# Nanobody substitutions against the toxin RelE

The target is the bacterial addiction module toxin RelE.

Target sequence: MNIIGLVVINLFIEQHPDVRSSLNVWIKATSKARWKNIIEIRQIYSHADAVGTCTVFNIKGNHYRLITKINYRTQTVSIEKVLTHAEYDKAKWKKGCDR

Starting nanobody, numbered sequentially along the chain: QWQLVESGGGLVQAGGSLRLSCTASGFIFSIDAMGWYRQTAGNEREWVAFIYRSGSPIYADSVEGRFTISRDNAKNTVYLQMNSLKPEDTAVYYCAALQERRGTLLTTRYWGQGTPVTVSS

The two are predicted to dock like this:
């Protein structure tokens, strides 16, 4: 799939260097993938969650969340945010998942 | 020849405000994000705030709620409104333009000259 918004990940890693390897693994897997729906995603990322228009991935166990938007027709994954567990719990990110 | 021209730095008392601006010109390709890094003496540059081409902002934890980034597309200019300034915000602020490299974490960074900001207690 084509990944858009890698600068979001890059900036997050500058502040959270411990997540670098886990995000690299996700980027490589996603770049090679041809996912058609969330069922296919869950074969590899079993905790992936559809929340409104967003698809949420667990990164480095439960330490980080990757908020994406996926267009399955165009095979495009847009990076919206990367969050710590604390930021995710505040639920501010959900507002961007309405549309 | 591309340029990033910053302005708005200076000396301000703690609790005060400053507004930085950065105008981009001469780029022959799309810039994916614009924003600021800052650097204190003896430390590496750290990013502060960025605005994506989409208009979506992102902030470092240390400035979220105090700083606001915005963009004027007609002027090709980004603004950083810095409120509730603390002595810890004292740094040289560098405008940066970021270009993504597809499918990798490699990001090309284009730097301004830097503008000093001093926050006195």
């Amino acid at each position: 799939m084509n990944i858009i918004g890698l600068v979001v990940i890059n900036l997050f890693i500058e502040q959270h260097p411990d997540v670098r390897s886990s995000l690299n693994v996700w980027i490589k897997a996603t770049s090679k993938a041809r996912w058609k729906n969330i069922i296919e995603i869950r074969q590899i990322y079993s905790h992936a969650d559809a929340v409104g228009t967003c698809t949420v991935f667990n990164i480095k166990g439960n330490h980080y969340r990757l908020i994406t938007k996926i267009n399955y027709r165009t095979q495009t994954v847009s990076i919206e945010k990367v969050l710590t567990h604390a930021e995710y719990d505040k639920a501010k990110w959900k507002k961007g998942c309405d549309r | 020849q591309w340029q990033l021209v910053e302005s708005g730095g200076g000396l301000v008392q703690a609790g005060g405000s400053l507004r930085l601006s950065c105008t981009a010109s001469g780029f022959i390709f799309s810039i994916d994000a614009m924003g600021w890094y800052r650097q204190t003496a003896g430390n590496e540059r750290e990013w502060v705030a960025f605005i994506y081409r989409s208009g979506s902002p992102i902030y470092a934890d240390s400035v979220e709620g105090r700083f606001t980034i915005s963009r004027d597309n007609a002027k090709n200019t980004v603004y950083l409104q810095m409120n509730s300034l603390k002595p810890e915000d004292t740094a040289v602020y560098y405008c940066a333009a970021l270009q993504e490299r597809r499918g990798t974490l490699l990001t090309t960074r284009y730097w301004g000259q830097g503008t000093p900001v001093t926050v006195s207690s």

All structures and outcomes here come from comparing computed models of the complex, and none is measured.

## Leu105Thr and Arg109Asn

Both positions lie in the binder's CDR3. Leu105 rests against RelE's Ile9, Ile13, Asn24 and Ile27, and its backbone hydrogen-bonds to Asn10. Arg109 also bonds to target Asn10 and forms a salt bridge with Glu14.

Predicted affinity is lower than for the starting design, which stays the baseline. Thr105 reaches only target Ile27, and Asn109 has no lasting contact. Lost nonpolar packing and the lost charge pair could each contribute.

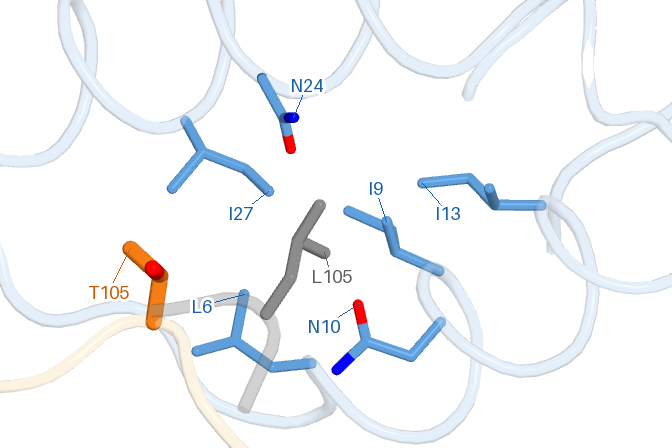
Leu105Thr beside target Leu6, Ile9, Asn10, Ile13, Asn24 and Ile27, with the old side chain gray, the new one orange and target residues blue. The close-ups each come from a single predicted structure, whose polar contacts are dashed; the text goes by what most predictions agree on, which may be fewer bonds.

## Arg102Ser and Arg109Glu

In CDR3, Arg102 only grazes target Asn2 and Leu6, while Arg109 holds target Asn10 and Glu14.

The variant has much lower predicted affinity, and its position on RelE is uncertain. Placing a negative charge near target Glu14 plausibly turns attraction into repulsion, though Ser102 may also matter.

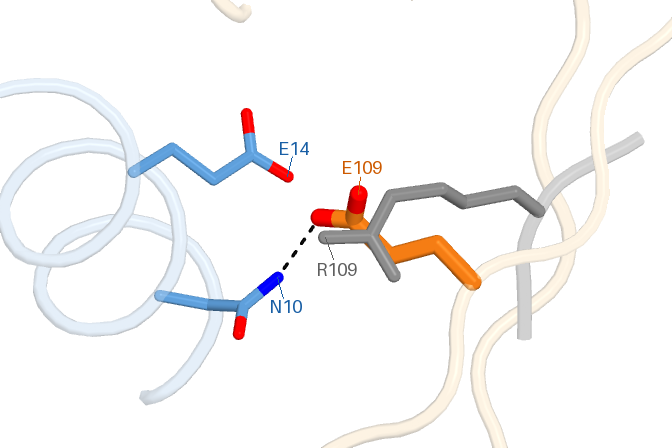
Arg109Glu with target Asn10 and Glu14.

## Ala33Thr and Thr104Leu

Ala33 in CDR1 lightly touches target Val7, and Thr104 in CDR3 brushes target Leu6.

Predicted affinity is lower. No reliable binding arrangement emerges, so contacts cannot show whether either larger side chain crowds the interface.

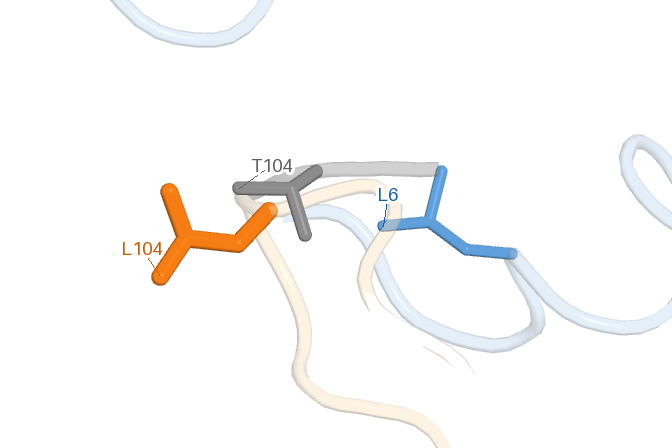
Thr104Leu near target Leu6, with the variant laid onto the baseline's pose.

## Gly103Asn and Arg109Lys

Gly103 in CDR3 makes only glancing contact with target Leu6, Ile27 and Ser31. Arg109 engages target Asn10 and Glu14.

Predicted affinity is much higher, and this variant becomes the baseline. Asn103 hydrogen-bonds to the backbone of target Met1 and Ile3 and lies against Ile3 and Ser31. Lys109 keeps the salt bridge but gives up the bond to Asn10. Binder Arg102 now bonds to target Asn2, and binder Ile58 meets target Leu11. The new hold on RelE's N-terminus is a likely cause, although the two substitutions are not tested separately.

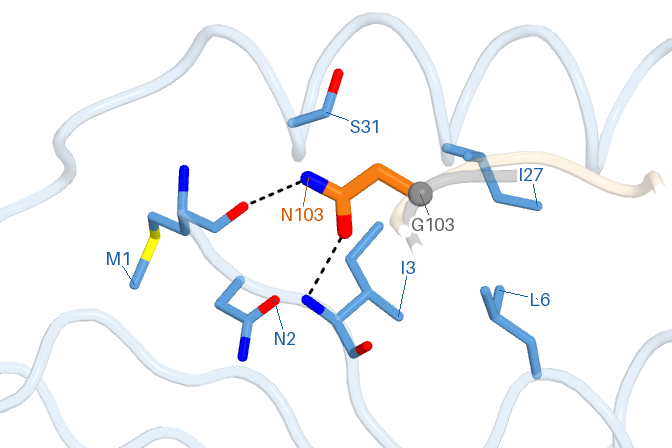
Gly103Asn with target Met1, Asn2, Ile3, Leu6, Ile27 and Ser31.

## Arg102Asn and Asn103Gly

These neighbours face RelE's N-terminus, where Arg102 bonds to Asn2 and Asn103 to the backbone of Met1 and Ile3.

Changing them gives much lower predicted affinity. Asn102 finds no stable partner, and Gly103 merely skims the surface. Lys109 is still present, which suggests that the N-terminal hydrogen bonds matter more than the choice of lysine.

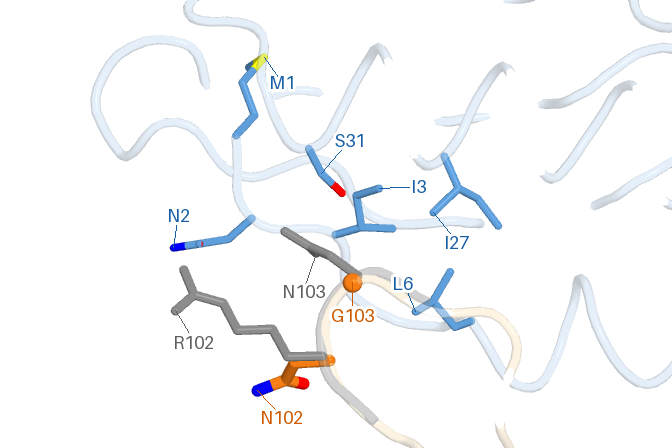
Asn103Gly and Arg102Asn with target Met1, Asn2, Ile3, Leu6, Ile27 and Ser31.

## Phe50Leu and Leu105Gly

Phe50 in CDR2 sits against target Leu11. In this baseline, Leu105 lies among target Ile13, Arg20, Asn24 and Ile27.

Predicted affinity is far lower, and the binder cannot be placed reliably. Both substitutions remove nonpolar surface, which probably leaves RelE's helices less well covered.

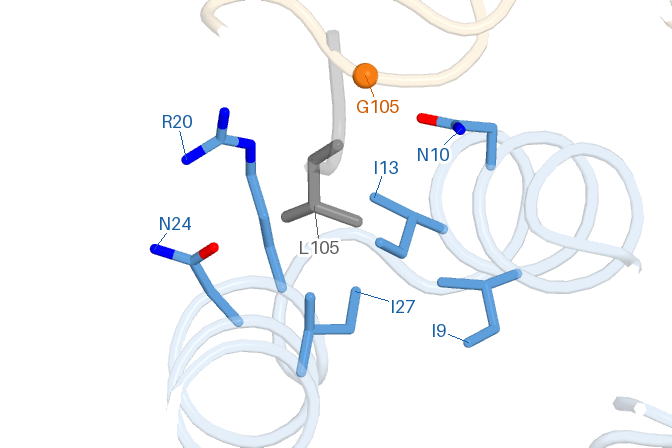
Leu105Gly laid onto the baseline's pose, with target Ile9, Asn10, Ile13, Arg20, Asn24 and Ile27.

## Tyr52Phe and Ile58His

In CDR2, Tyr52 contacts target Gly5 and Val7 and hydrogen-bonds to their backbone. Ile58 touches target Val8 and Leu11.

The pair lowers predicted affinity. Phe52 meets target Val7 and Val8 but has no hydroxyl for hydrogen bonding, and His58 retains only Val8. The cost may come from the lost bonds or from setting a more polar histidine against a nonpolar patch.

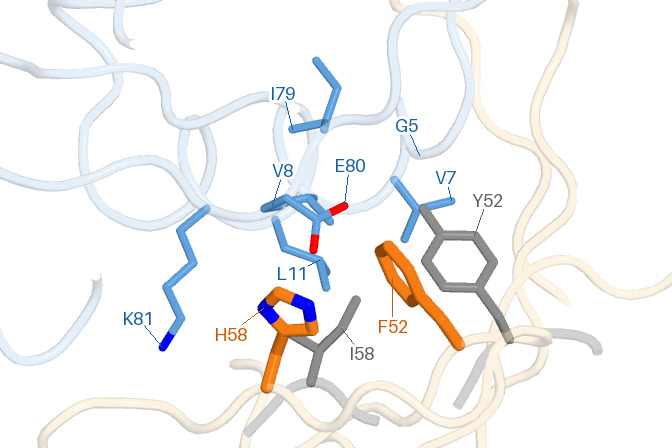
Tyr52Phe and Ile58His with target Gly5, Val7, Val8, Leu11, Ile79, Glu80 and Lys81.

## Glu100Val and Asn103Ser

Glu100 in CDR3 lies against target Leu6 and Val7 and hydrogen-bonds to their backbone. Asn103 holds RelE's N-terminus.

This variant's predicted affinity is much lower. Val100 only touches target Val7, and Ser103 makes no persistent contact. RelE's Leu6 and Val7 begin a helix, where exposed backbone NH groups suit a carboxylate. Valine cannot accept those bonds, and serine is probably too short to replace asparagine.

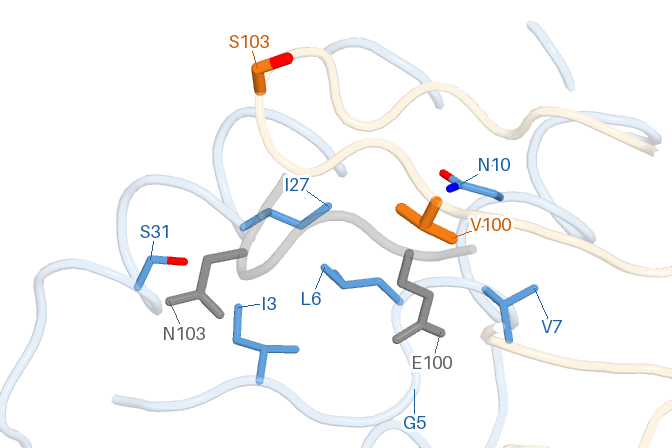
Glu100Val and Asn103Ser with target Ile3, Gly5, Leu6, Val7, Asn10, Ile27 and Ser31.

## Glu100Thr and Leu105Val

Glu100 caps the target helix at Leu6 and Val7, while Leu105 spans target Ile13, Arg20, Asn24 and Ile27.

Predicted affinity comes out far lower. Thr100 touches target Leu6 without the backbone bonds. Val105 makes a backbone hydrogen bond to target Asn10 but packs only against Asn24. Both shorter, beta-branched side chains seem to lack the necessary reach.

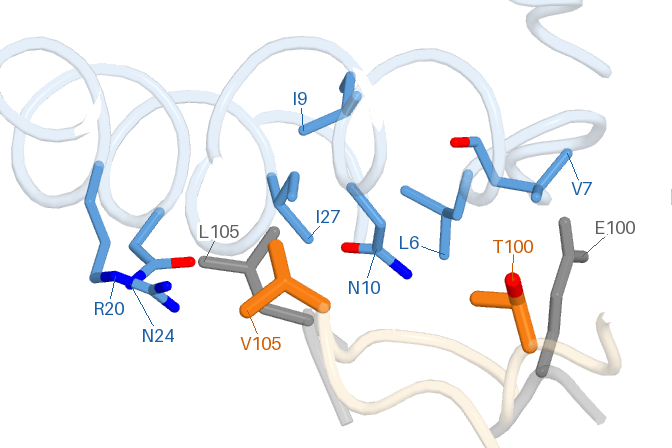
Leu105Val and Glu100Thr with target Leu6, Val7, Ile9, Asn10, Arg20, Asn24 and Ile27.

## Glu100Tyr and Asn103Val

Both baseline residues bond to RelE's backbone, Glu100 at Leu6 and Val7, and Asn103 at Met1 and Ile3.

The result is much lower predicted affinity. The binder shifts on the target, with Tyr100 leaning on target Leu6 and Val103 left without a regular partner. Extra bulk apparently does not make up for well-placed hydrogen bonds.

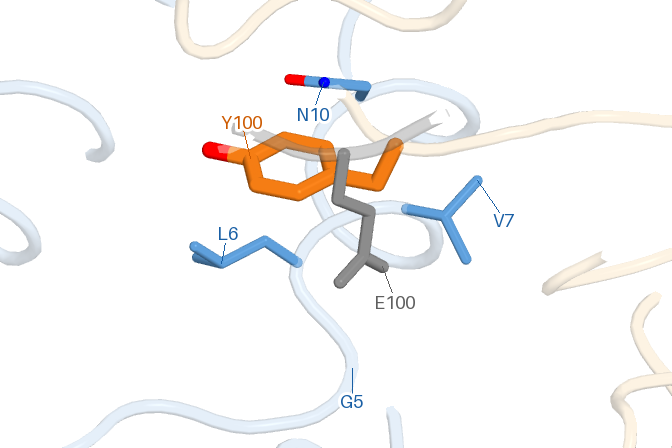
Glu100Tyr with target Gly5, Leu6, Val7 and Asn10.

## Tyr52Leu and Arg101Tyr

Tyr52 bonds to the backbone of target Gly5 and Val7. Arg101 in CDR3 scarcely reaches target Leu6.

Predicted affinity is higher, and both substitutions enter the baseline. Leu52 rests on target Val7 without hydrogen bonding, and Tyr101 is as peripheral as the arginine. Binder Ile58 and Leu98 lose contact with target Leu11 and Val7, respectively. The contacts do not explain the gain, but they suggest that Tyr52's bonds are dispensable.

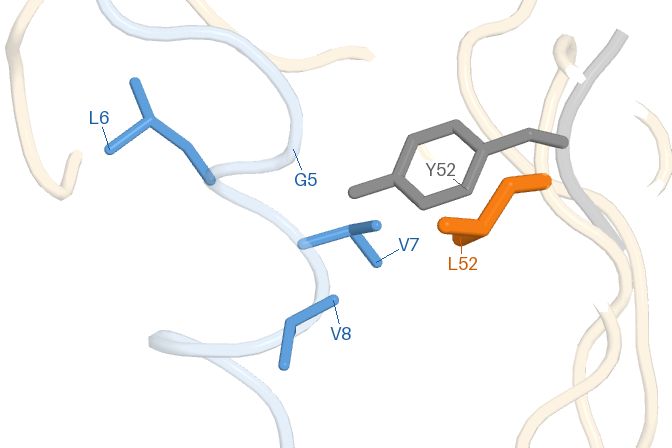
Tyr52Leu with target Gly5, Leu6, Val7 and Val8.

## Thr104Phe and Leu105Ser

Thr104 brushes target Leu6 and Ile27, and Leu105 fills the space by target Ile13, Arg20, Asn24 and Ile27.

Together the substitutions make predicted affinity much lower. Phe104 remains marginal despite its size. Ser105 trades the leucine's packing for a hydrogen bond to target Asn24, probably a poor exchange on this partly nonpolar surface.

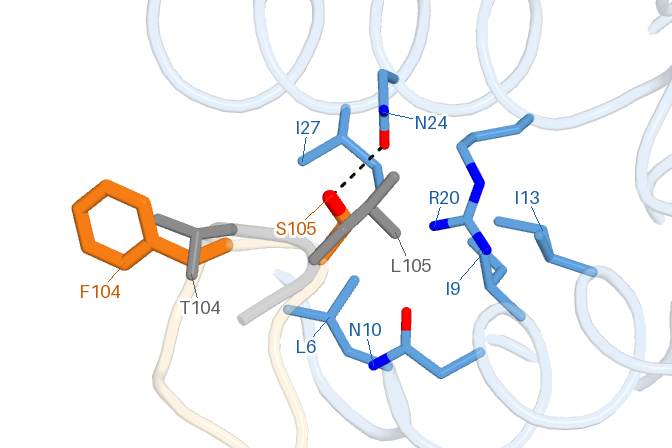
Leu105Ser and Thr104Phe with target Leu6, Ile9, Asn10, Ile13, Arg20, Asn24 and Ile27.

## Arg102Gly and Asn103Asp

Arg102 bonds to target Asn2. In the current baseline, Asn103 bonds to the backbone of target Ile3 and touches Ile3 and Ser31.

Predicted affinity is lower. Gly102 only grazes target Leu6, while Asp103 bonds to target Ser31 and leaves Ile3. Aspartate has asparagine's shape but lacks its amide donor, which may be needed at the N-terminus. Losing the arginine may add to the cost.

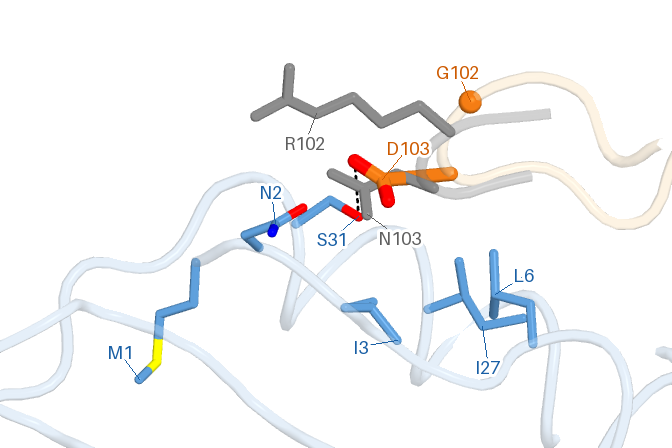
Asn103Asp and Arg102Gly with target Met1, Asn2, Ile3, Leu6, Ile27 and Ser31.

## Leu52Tyr and Asn103Gly

Both positions return to their starting residues. In the baseline, Leu52 touches target Val7, and Asn103 engages target Ile3 and Ser31.

The variant is far lower in predicted affinity. Tyr52 contacts target Val7 and Val8 and bonds to the latter's backbone, but Gly103 hardly meets RelE. The added CDR2 contacts do not appear to offset the missing asparagine.

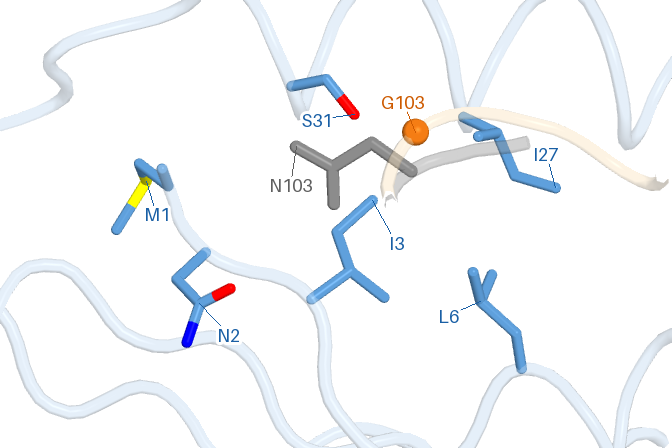
Asn103Gly with target Met1, Asn2, Ile3, Leu6, Ile27 and Ser31.

## Tyr101Phe and Asn103Tyr

Tyr101 sits at the edge of the interface by target Leu6, and Asn103 bonds to the backbone of target Ile3.

Predicted affinity is much lower. Phe101 stays at the edge, and Tyr103 touches target Ser31 but loses Ile3. The aromatic ring is probably too large to place a polar group where the amide sits.

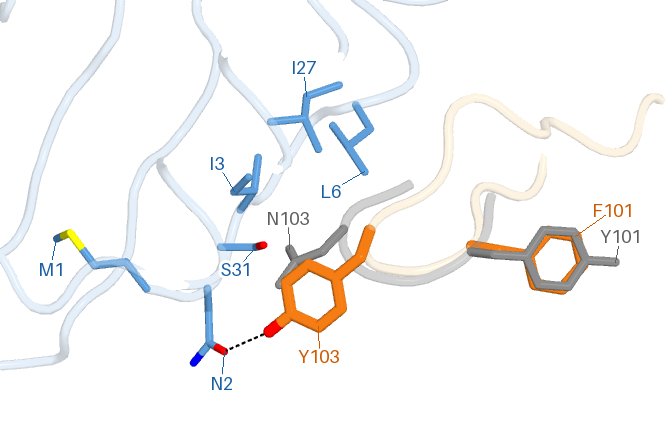
Asn103Tyr and Tyr101Phe with target Met1, Asn2, Ile3, Leu6, Ile27 and Ser31.

## Ala33Ile and Leu105Tyr

Ala33 now lies against target Val7, and Leu105 contacts target Ile13, Arg20, Asn24 and Ile27.

Enlarging both gives far lower predicted affinity. Ile33 still meets Val7, but binder Leu52 no longer does. Tyr105 touches target Asn10, Asn24 and Ile27 and bonds to Asn24, while losing Ile13 and Arg20. The added bulk may disturb surfaces that already fit closely.

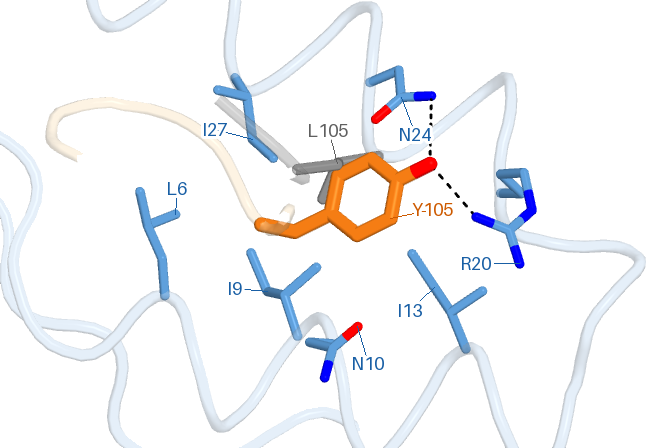
Leu105Tyr with target Leu6, Ile9, Asn10, Ile13, Arg20, Asn24 and Ile27.

## Leu52Asp and Asn103Gly

Leu52 covers target Val7, while Asn103 contacts target Ile3 and Ser31.

Predicted affinity is much lower than the baseline's. Asp52 and Gly103 make only faint contact, and binder Leu105 loses target Arg20. A carboxylate is likely a poor neighbour for Val7, and glycine has no side chain to reach the N-terminus.

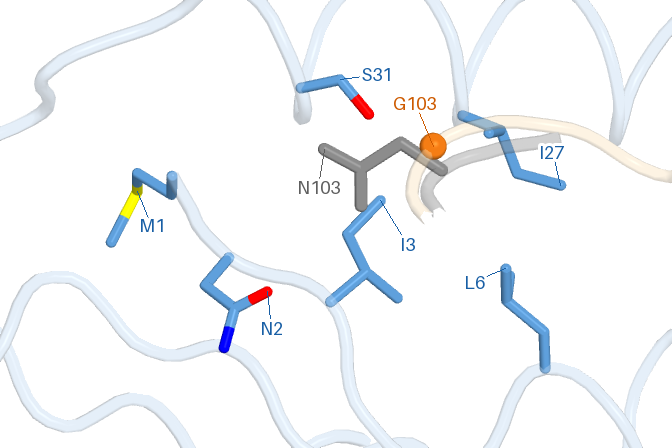
Asn103Gly with target Met1, Asn2, Ile3, Leu6, Ile27 and Ser31.

## Leu106Gly and Thr107Val

In CDR3, Leu106 has no consistent contact with RelE, and Thr107 hydrogen-bonds to target Asn10.

Predicted affinity is higher, and both substitutions are kept. The backbone of Gly106 now bonds to Asn10, and Val107 packs against that residue. Binder Ile58 and Leu98 gain contact with target Leu11, though Ile58 leaves target Val8 and Asn103 no longer packs against target Ile3. Glycine's flexibility may let the backbone take over the threonine's polar role.

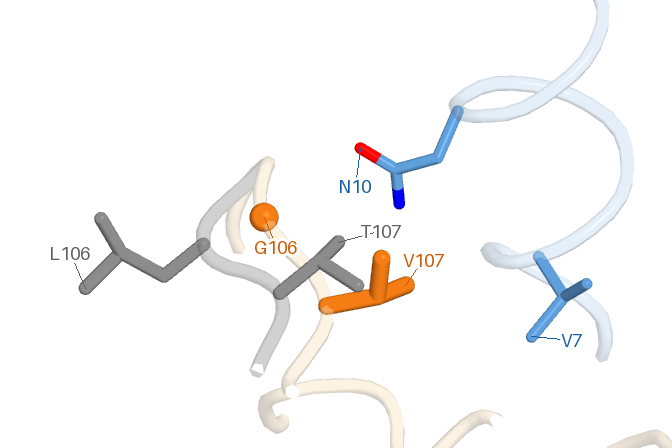
Thr107Val and Leu106Gly with target Val7 and Asn10.

## Tyr52Leu, Arg101Tyr, Gly103Asn, Leu106Gly, Thr107Val and Arg109Lys together

The best design overall carries these six substitutions. Its interface is modelled with confidence, and its predicted affinity is much higher than the starting nanobody's.

Final sequence: QWQLVESGGGLVQAGGSLRLSCTASGFIFSIDAMGWYRQTAGNEREWVAFILRSGSPIYADSVEGRFTISRDNAKNTVYLQMNSLKPEDTAVYYCAALQEYRNTLGVTKYWGQGTPVTVSS

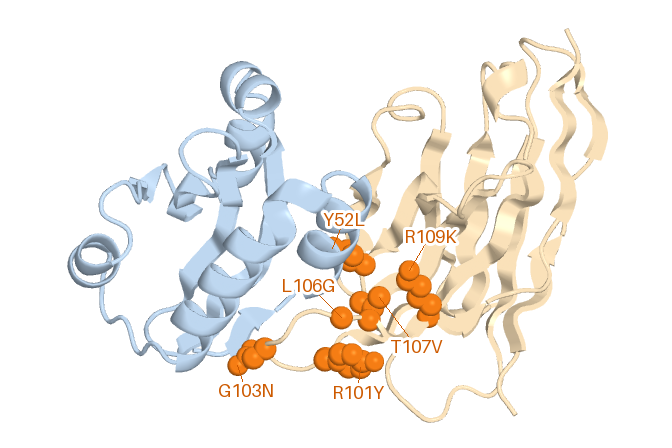
The final complex, with RelE pale blue, the binder pale orange and side chains that differ from the start as orange spheres.

## What RelE wants from a binder

The predictions favor a CDR3 with three anchors. Glutamate at 100 accepts hydrogen bonds from the start of the target helix at Leu6 and Val7. Asparagine at 103 offers a compact amide to RelE's N-terminal backbone. Leucine at 105 supplies a medium-sized nonpolar side chain among target Ile13, Arg20, Asn24 and Ile27. Because substitutions come in pairs, these roles are inferred from recurring patterns.

Around the anchors, the favored designs keep a positive charge at 109 opposite target Glu14, and the best pairs Gly106 with Val107 at target Asn10. The binder's small Ala33 meets target Val7, its Trp47, Phe50, Ile58 and Leu98 surround target Leu11, and its Tyr37 bonds to target Glu14. Tyr37, Trp47 and Leu98 are never varied, so their importance is untested.

The predictions argue against replacing any anchor, whether by valine, threonine or tyrosine at 100, by a smaller, nonpolar, acidic or aromatic residue at 103, or by a smaller residue or tyrosine at 105. Variants that neutralize or reverse the charge at 109, or enlarge residue 33, also have lower predicted affinity. Loosely engaged CDR3 positions look more promising to explore: each gain includes a change at one, although other variants altering such positions fare worse.